Target, a Trm112p-like protein from Planctomycetota: MLDEKLLRLVQCPISGQTLQISPAALIVALNEKIAQGLVRDASDQLVESALDQGLTTADGARLYPVRGGIPTLIADAAIELERQEVG

Starting binder, a nanobody (VHH): QVQLVESGGGLVQAGGSLRLSCAASGNIGSFNVVGWYRQTPGSQRELVATIVRIGRLGAGNTNYVDSVKGRFTISGDNAKNTVYLQMSSLKPEDTAVYYCNLESYPGGSPEGYNYWGQGTQVTVSS

A model of the two together, with the target as the first chain:
């Protein structure tokens, strides 16, 4: 059973948007930041384990971790990627 | 629509320095990869340096071709859509047209879209 069939059944728990497999280059870059202790999830908890894959919302704003083929589709576990309007 | 404008090229004596800028306009997305490439007549474009940008998480990895390590530094300004290439200890072999490339991943797409600037000439005299 391929993960692609599962992807059609899941949506962002916050917005209802469809999810796509994150670019591989993003996961490599994100894992480096995770190893440096520089990534926190939406609940402000330190992300301590590397991701195998990610699921990105259609607007590109949020990423959900995938480890061992199992996505963590919980609002508090999201990694927010979109910059906020801040001077 | 994304547009890239390179600037900072020019004529410089060997041993000198230049700073190239790549300013991006348009919707480039939160995650993108910016690269500097160079090309001499009759050759294919050569990758020089890359920088990963990860939206609110800032800059990720940088990479360099061996021939410029220790002499060139790629950097980004998180507050602007601008990437820089600081070139020091320039050699005549660095003479080329330098192009900026942006690989954008809009809408969470796993596939990247590549955009190129028009290039800026760097000439290093001996």
């Amino acid at each position: 059973m391929l993960d692609e069939k599962l992807l059609r059944l899941v949506q962002c728990p916050i917005s209802g948007q469809t999810l796509q497999i994150s670019p591989a280059a993003l996961i490599v870059a994100l894992n480096e930041k995770i190893a440096q202790g520089l990534v926190r999830d939406a609940s402000d908890q330190l992300v301590e384990s590397a991701l195998d894959q990610g699921l990105t919302t259609a607007d590109g704003a949020r990423l959900y971790p995938v480890r061992g083929g199992i996505p963590t589709l919980i609002a508090d576990a999201a990694i927010e990627l979109e910059r906020q309007e801040v001077g | 629509q994304v547009q890239l404008v390179e600037s900072g090229g020019g004529l410089v004596q060997a041993g000198g320095s230049l700073r190239l800028s790549c300013a991006a306009s348009g919707n480039i997305g939160s995650f993108n990869v910016v690269g500097w490439y160079r090309q001499t007549p009759g050759s294919q474009r050569e990758l020089v340096a890359t920088i990963v940008r990860i939206g609110r998480l800032g800059a990720g990895n940088t990479n360099y071709v061996d021939s410029v390590k220790g002499r060139f530094t790629i950097s980004g300004d998180n507050a602007k859509n601008t990437v820089y290439l600081q070139m020091s200890s320039l050699k005549p072999e660095d003479t080329a047209v330098y192009y900026c490339n942006l690989e954008s991943y809009p809408g969470g797409s796993p596939e990247g879209y590549n955009y190129w600037g028009q290039g800026t000439q760097v000439t290093v005299s001996s």

The site spans a helical face of the target (Ala25 to Gln36), the strand and loop around its Gln20 and Pro23, and its segments Thr56 to Ala61 and Glu80 to Gln84. Numbering is sequential along each chain, with no antibody scheme, and residues belong to the binder unless marked as the target's. Every structure and binding effect here is computed rather than measured.

At the start, Phe31 of CDR1 rests against target Pro23, Ala25 and Leu26, and Ile54 of CDR2 against target Ala29 and Lys33. Arg56 lies along target residues 80 to 83, with a salt bridge to target Glu80 and a backbone hydrogen bond to target Leu81. CDR3 reaches target Gln20 and Pro23. Each mutant is built on and compared with the working design, the best so far.

Q: Up, down or flat: how do Gly55Glu, Leu57Lys and Gly108Asn affect predicted binding?

A: Far down. In CDR2, Gly55 grazes target Leu81 and Arg83, and the Leu57 backbone hydrogen-bonds to target Lys33. In CDR3, Gly108 skims target residues 56 to 60. The mutant cannot be placed reliably. Crowding at the glycines or repulsion between lysines could be responsible.

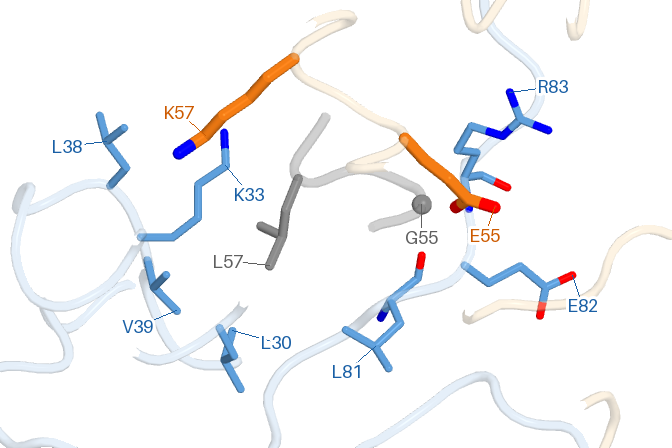
Leu57Lys and Gly55Glu overlaid on the earlier pose near target Lys33 and Arg83, with old side chains gray, new ones orange and target residues blue. Dashes in these pictures mark polar contacts in a single prediction; the discussion ignores those that don't recur across predictions.

Q: Are Ser30Thr and Phe31Met expected to enhance or reduce affinity?

A: Expected to reduce it greatly. Ser30 leans on target Leu81 and Phe31 on the start of the helix, but the mutant finds no dependable position. Flexible methionine may be a poor substitute for a flat ring.

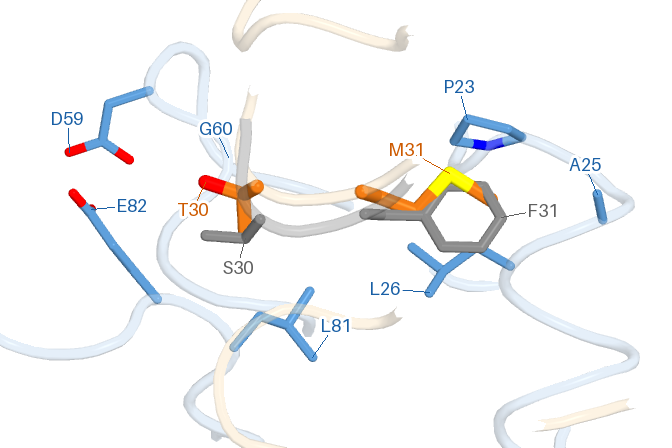
Ser30Thr and Phe31Met with target Pro23, Leu26 and Leu81.

Q: Would Gly55Leu, Leu57Met and Gly107Phe be a step backward?

A: Yes, predicted binding worsens sharply. Gly107 in CDR3 passes lightly over target Gln20 and residues 57 to 60. Both glycines become bulky and the binding mode turns uncertain, perhaps for lack of room.

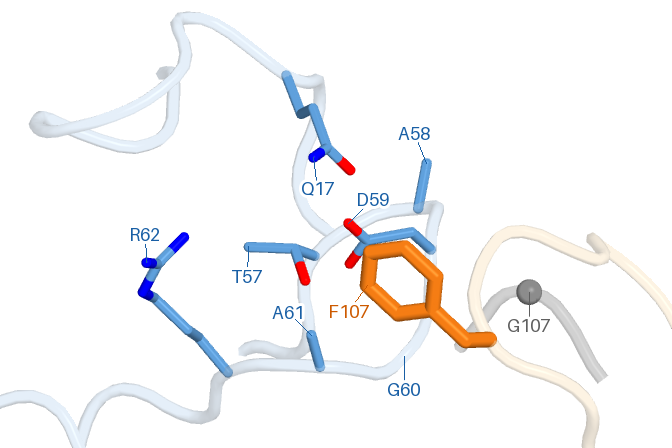
Gly107Phe overlaid on the earlier pose beside target Thr57 to Arg62.

Q: Do Gly55Val, Leu57Glu and Pro110Leu damage the modelled interface?

A: Yes, severely. Pro110 sits against target Gln20 and probably stiffens CDR3. Glutamate at 57 could in principle pair with target Lys33, yet no credible complex emerges, and the three effects cannot be separated.

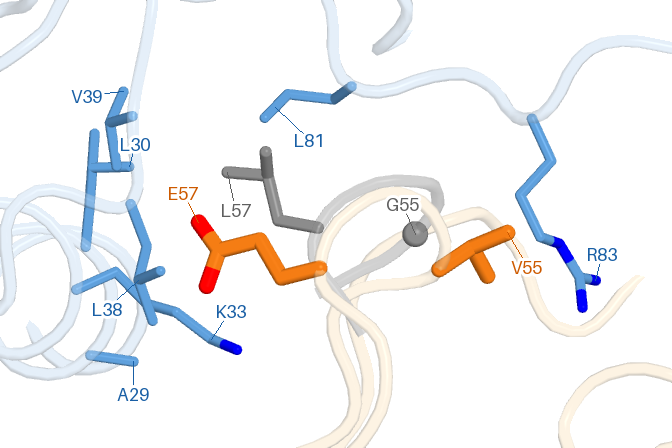
Leu57Glu and Gly55Val overlaid on the earlier pose near target Lys33 and Leu81.

Q: Briefly: Tyr105Asp, Ser109Ile, Pro110Glu and predicted binding?

A: They impair it. Tyr105 covers target Pro23, while the Ser109 backbone and Pro110 ring meet target Gln20. Exchanging two rings for acids plausibly weakens this edge, and the mutant's placement is unresolved.

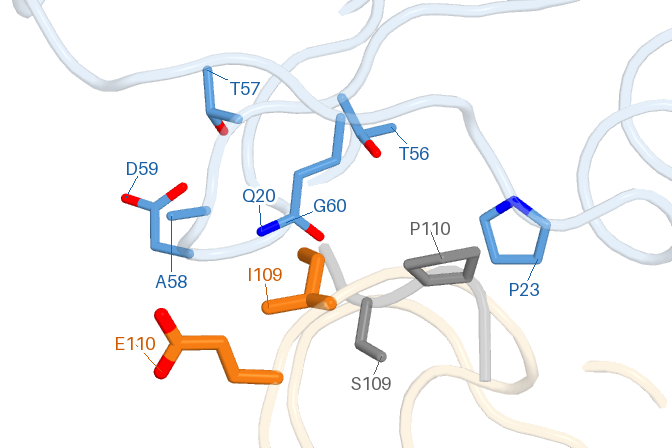
Ser109Ile and Pro110Glu with target Gln20 and Pro23.

Q: Do Ser30Glu, Phe31Tyr and Arg56Tyr send predicted binding up, down or nowhere?

A: Steeply down. Tyrosine cannot reproduce the Arg56 salt bridge to target Glu80, and the other mutations put an acid near target Leu81 and a hydroxyl on a nonpolar patch. Any of these might explain why no trustworthy pose remains.

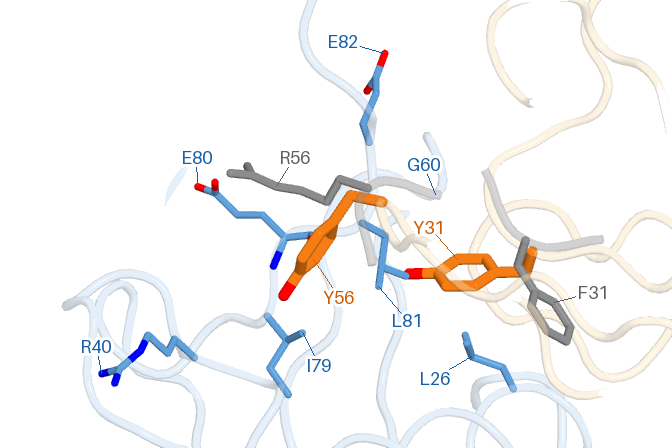
Arg56Tyr and Phe31Tyr overlaid on the earlier pose near target Glu80 and Leu26.

Q: Is Ser30Asn expected to be affinity-enhancing or affinity-reducing?

A: Expected to be enhancing. Serine rests only on target Leu81. Asparagine contacts target Leu81 and Glu82 and hydrogen-bonds to the backbone of target Gly60. Its longer, neutral amide seems suited to bridging the two loops. This mutant becomes the working design.

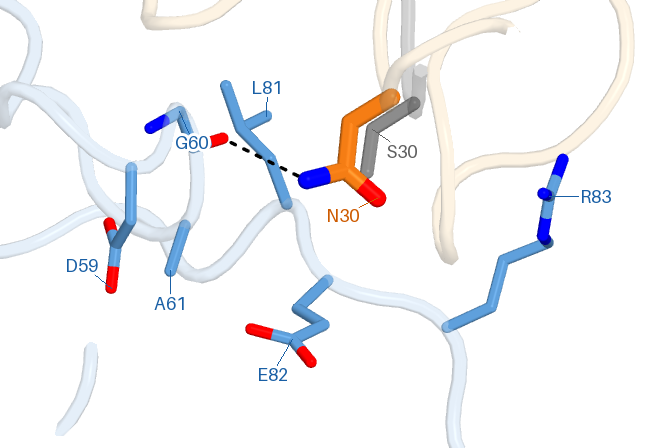
Ser30Asn with target Gly60, Leu81 and Glu82.

Q: Would Arg53Val, Leu57Phe and Ser109Lys set this binder back?

A: Yes, a long way in the prediction. Arg53 in CDR2 lies near the like-charged target Arg83, Leu57 contacts target Lys33, and Ser109 now only brushes target Gln20 and Pro23. Removing the repulsion sounds helpful, but the mutant has no reliable pose, possibly because of its new ring or lysine.

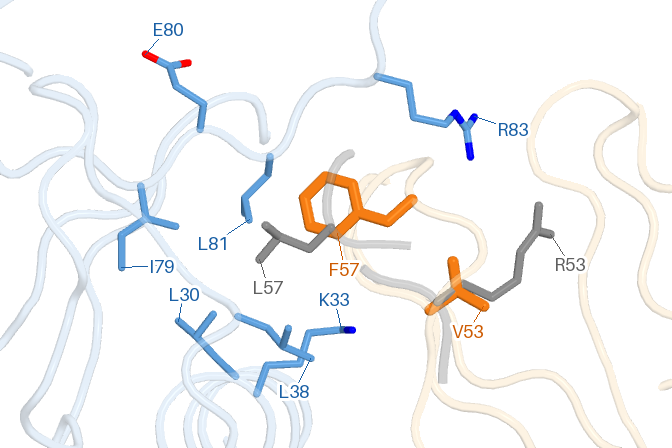
Leu57Phe and Arg53Val overlaid on the earlier pose near target Lys33 and Arg83.

Q: Can you tell me whether Asn30Gly and Gly55Ala harm the interface?

A: Yes, predicted binding suffers badly. Glycine removes the amide that reaches target Gly60, while alanine adds a methyl near target Leu81 and Arg83. The complex becomes uncertain, and the missing amide is a reasonable suspect.

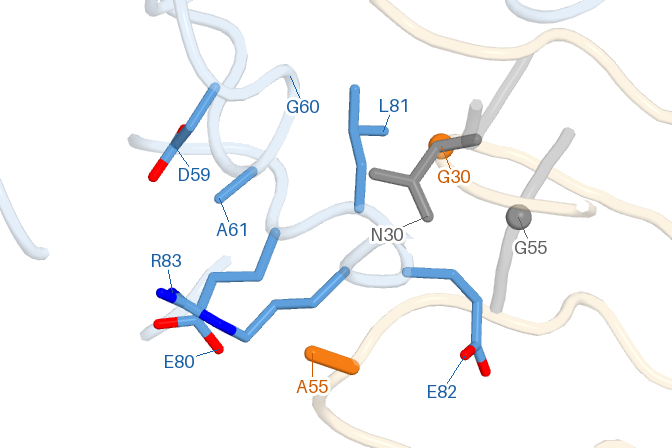
Asn30Gly and Gly55Ala with target Gly60, Leu81 and Arg83.

Q: Briefly: Tyr105Asp, Gly107Thr and modelled binding?

A: They impair it. Thr107 settles against target Gln20 and Ala58, Asn30 gains contacts with target Asp59 and Gly60, and Leu57 reaches target Leu81. Asp105, however, hardly meets target Pro23. Both mutants carrying Tyr105Asp fall behind, suggesting that the ring on proline matters, though neither isolates it.

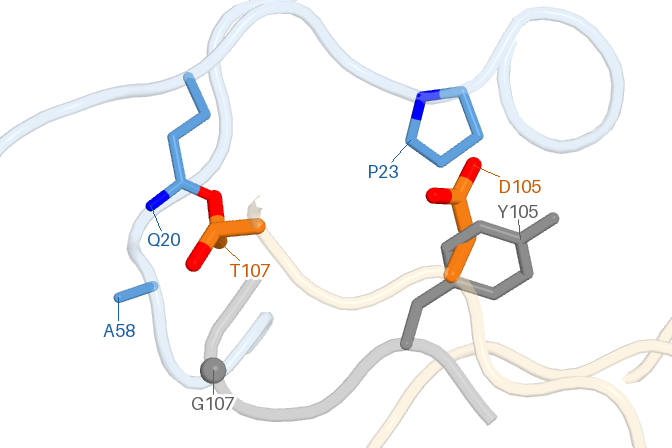
Gly107Thr and Tyr105Asp with target Gln20, Pro23 and Ala58, the old binder overlaid on the new pose.

Q: Up, down or flat: what do Asn30Ser and Gly55Ala do to predicted binding?

A: Down. Serine gives up asparagine's contacts and merely grazes target Asp59, while Ala55 has no lasting partner. The binder shifts, and Ile54 leaves target Lys33. This fits the earlier evidence for asparagine at 30.

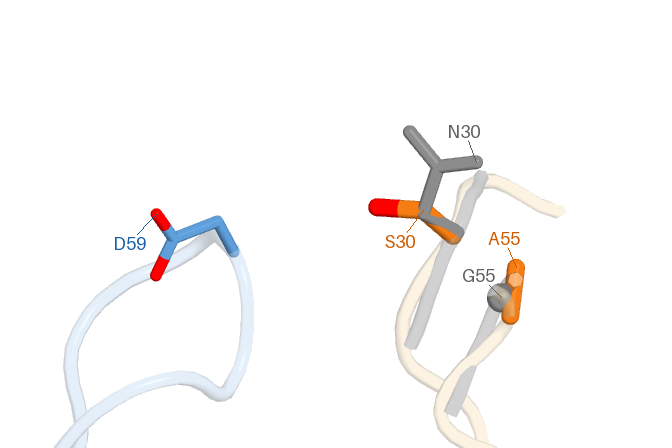
Asn30Ser and Gly55Ala with target Asp59, the old binder overlaid on the new pose.

Q: Should we expect Val52Phe and Arg53His to raise or lower affinity?

A: Expect it to be much lower. Val52 in CDR2 fits against target Ala29, where a phenyl ring may be too large. Histidine should ease the repulsion from target Arg83, but the mutant cannot be docked convincingly.

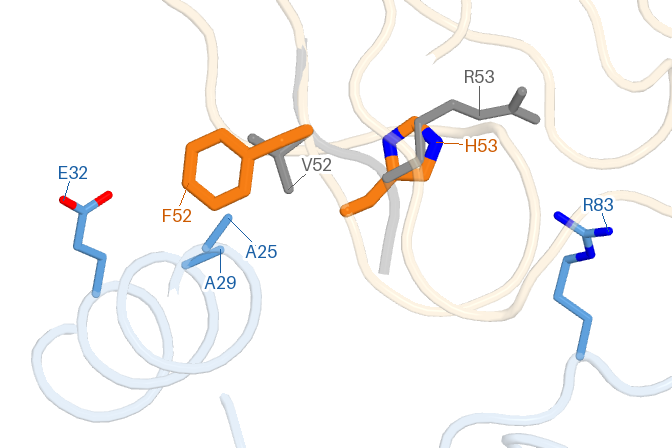
Val52Phe and Arg53His overlaid on the earlier pose near target Ala29 and Arg83.

Q: Would Val33Ile and Gly55Ala be a step backward?

A: No, a predicted step forward. Val33 in CDR1 has no stable contact, whereas isoleucine just reaches target Ala25. Ala55 now rests on target Arg83. Ile54 gains target Leu26 and Leu30, and Gly108 forms a backbone hydrogen bond with target Ala58, although Leu57 loses its bond to target Lys33.

The small additions may seat the binder more snugly, but neither earns the credit alone. Gly55Ala is evidently tolerable here, which casts more suspicion on the loss of Asn30 in its earlier pairings. Both mutations join the working design.

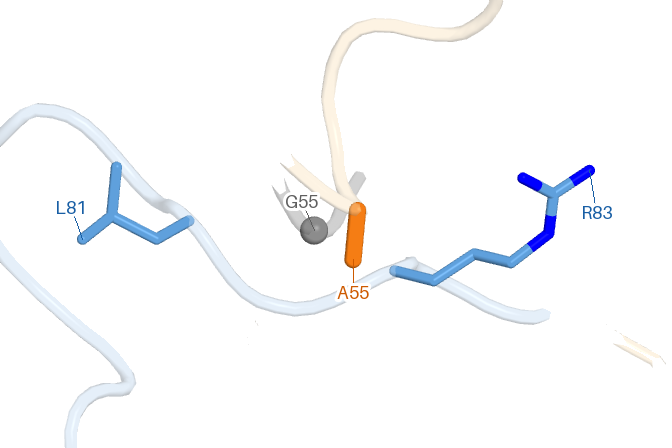
Gly55Ala with target Leu81 and Arg83.

Q: Does Ser109Asn damage the interface?

A: No, predicted binding roughly holds. Asparagine, like serine, only brushes target Gln20 and Pro23. The Gly108 bond to target Ala58 disappears without evident cost. The working design keeps serine.

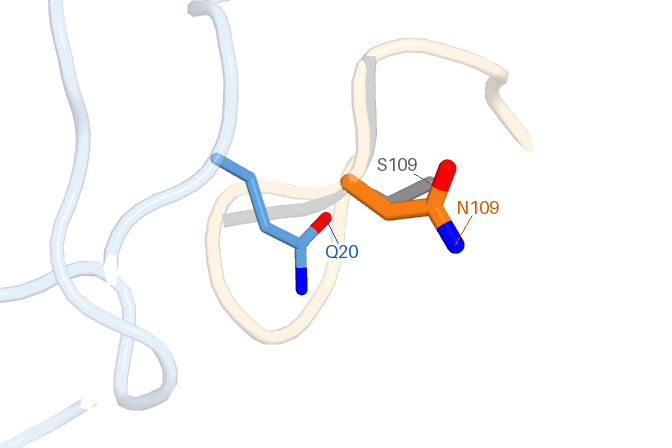
Ser109Asn beside target Gln20.

Q: Briefly: Val52Pro, Arg53Ile, Ser109Asn and predicted binding?

A: They improve it. Proline sits firmly on target Ala29, which valine by now only grazes. Neither residue at 53 has a steady contact, and 109 stays peripheral. Leu57 regains its bond to target Lys33. In the framework, Asn61 presses against target Glu32 and Asn81 hydrogen-bonds to target Arg83.

Since Ser109Asn alone is neutral, the gain probably comes from the CDR2 pair, perhaps by shaping the loop. All three enter the working design.

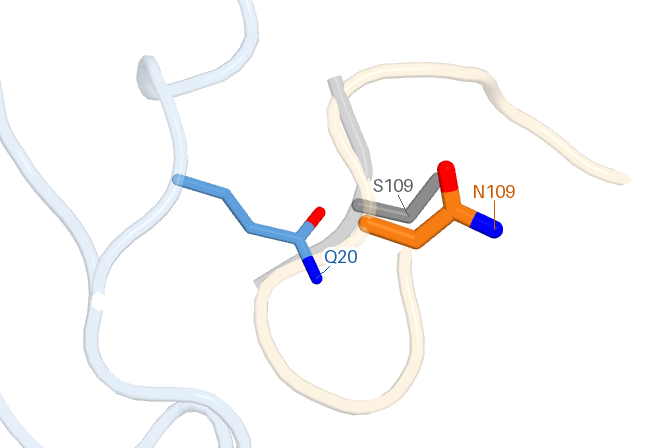
Ser109Asn next to target Gln20.

Q: With Ile54Val, Arg56Leu and Leu57Met, is predicted binding up, down or flat?

A: Far down. Ile54 covers target Leu26, Ala29 and Leu30. Arg56 runs along target Glu80 to Gln84, hydrogen-bonding to the backbones of target Leu81 and Glu82. Shortening both and replacing Leu57 leaves no well-defined complex, plausibly because two anchors weaken together.

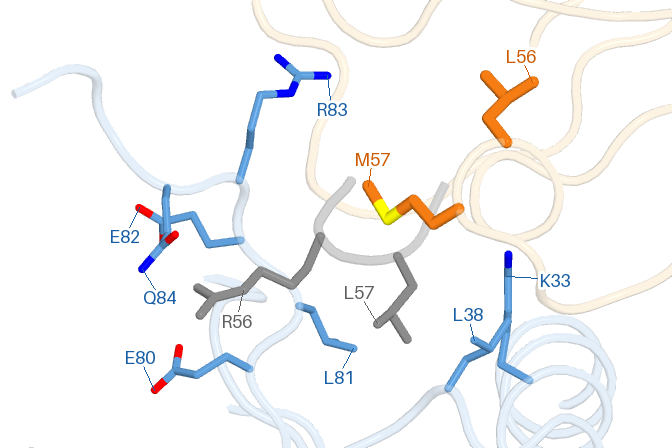
Arg56Leu and Leu57Met overlaid on the earlier pose near target Lys33 and Glu80 to Gln84.

Q: Are Phe31Gly and Pro52Lys expected to strengthen or weaken binding?

A: Expected to weaken it greatly. Glycine strips the ring from target Ala25 and Leu26, and lysine brings a long, charged chain to target Ala29. Both seem ill suited to this nonpolar face, and the pose becomes unreliable.

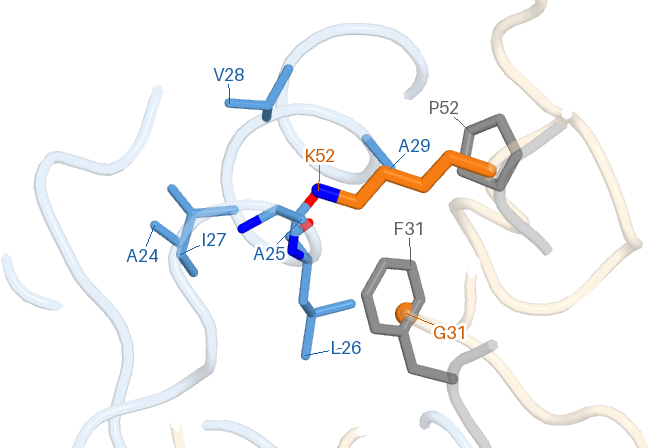
Phe31Gly and Pro52Lys overlaid on the earlier pose near target Ala25, Leu26 and Ala29.

Q: Would Leu57Tyr and Gly108Leu cost this binder ground?

A: Yes, modelled binding worsens markedly. Leu57 bonds to target Lys33 and Gly108 to target Thr57 and Ala58, all through the binder's backbone. Such close approaches may leave little space for larger side chains, and the mutant has no clear placement.

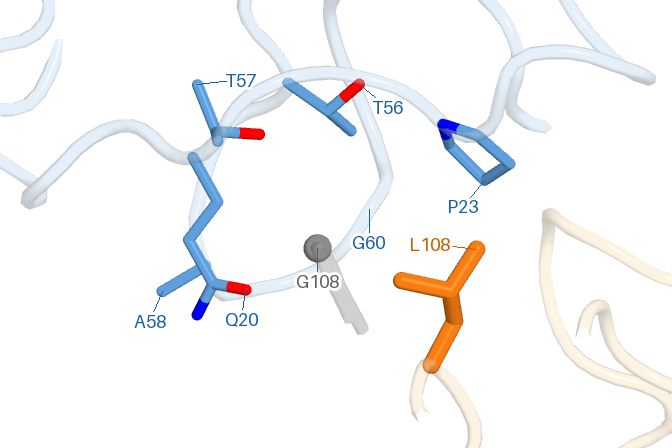
Gly108Leu overlaid on the earlier pose near target Thr57 and Ala58.

The best design overall carries Ser30Asn, Val33Ile, Val52Pro, Arg53Ile, Gly55Ala and Ser109Asn. It is predicted to bind far better than the start, with a confidently modelled interface.

Final sequence: QVQLVESGGGLVQAGGSLRLSCAASGNIGNFNIVGWYRQTPGSQRELVATIPIIARLGAGNTNYVDSVKGRFTISGDNAKNTVYLQMSSLKPEDTAVYYCNLESYPGGNPEGYNYWGQGTQVTVSS

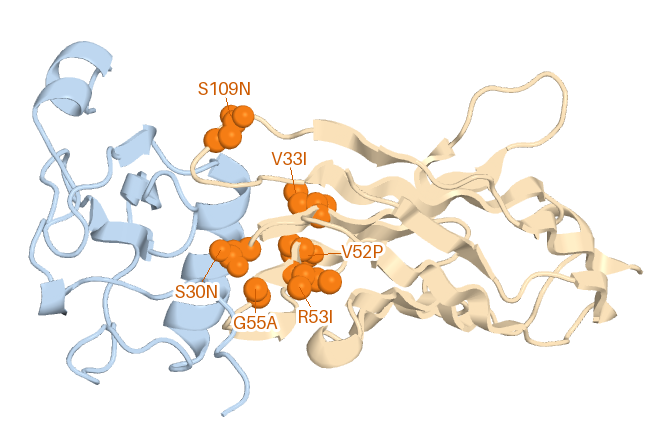
The final complex, with the target pale blue, the binder pale orange and side chains that differ from the start as orange spheres.

Against this target, the predictions favor nonpolar cover for the helix: an aromatic ring at 31, compact proline at 52 and isoleucine at 54. They favor a neutral amide at 30 between the target's loops, the only gain traced to a single mutation, and long, hydrogen-bonding arginine at 56 along the target's acidic loop. Framework asparagines add polar contacts, 61 with target Glu32, and 78 and 81 with target Arg83. In CDR3, the favored arrangement keeps Tyr105 on target Pro23, Pro110 on target Gln20 and glycine at 108 for backbone pairing, while 109 accepts serine or asparagine.

The predictions disfavor shrinking Asn30, removing the rings at 31 or 105, adding bulk at 52 or 108, going beyond alanine at 55, and replacing Arg56 or Leu57. These warnings come mostly from mutants with several changes, so each is provisional for any one position.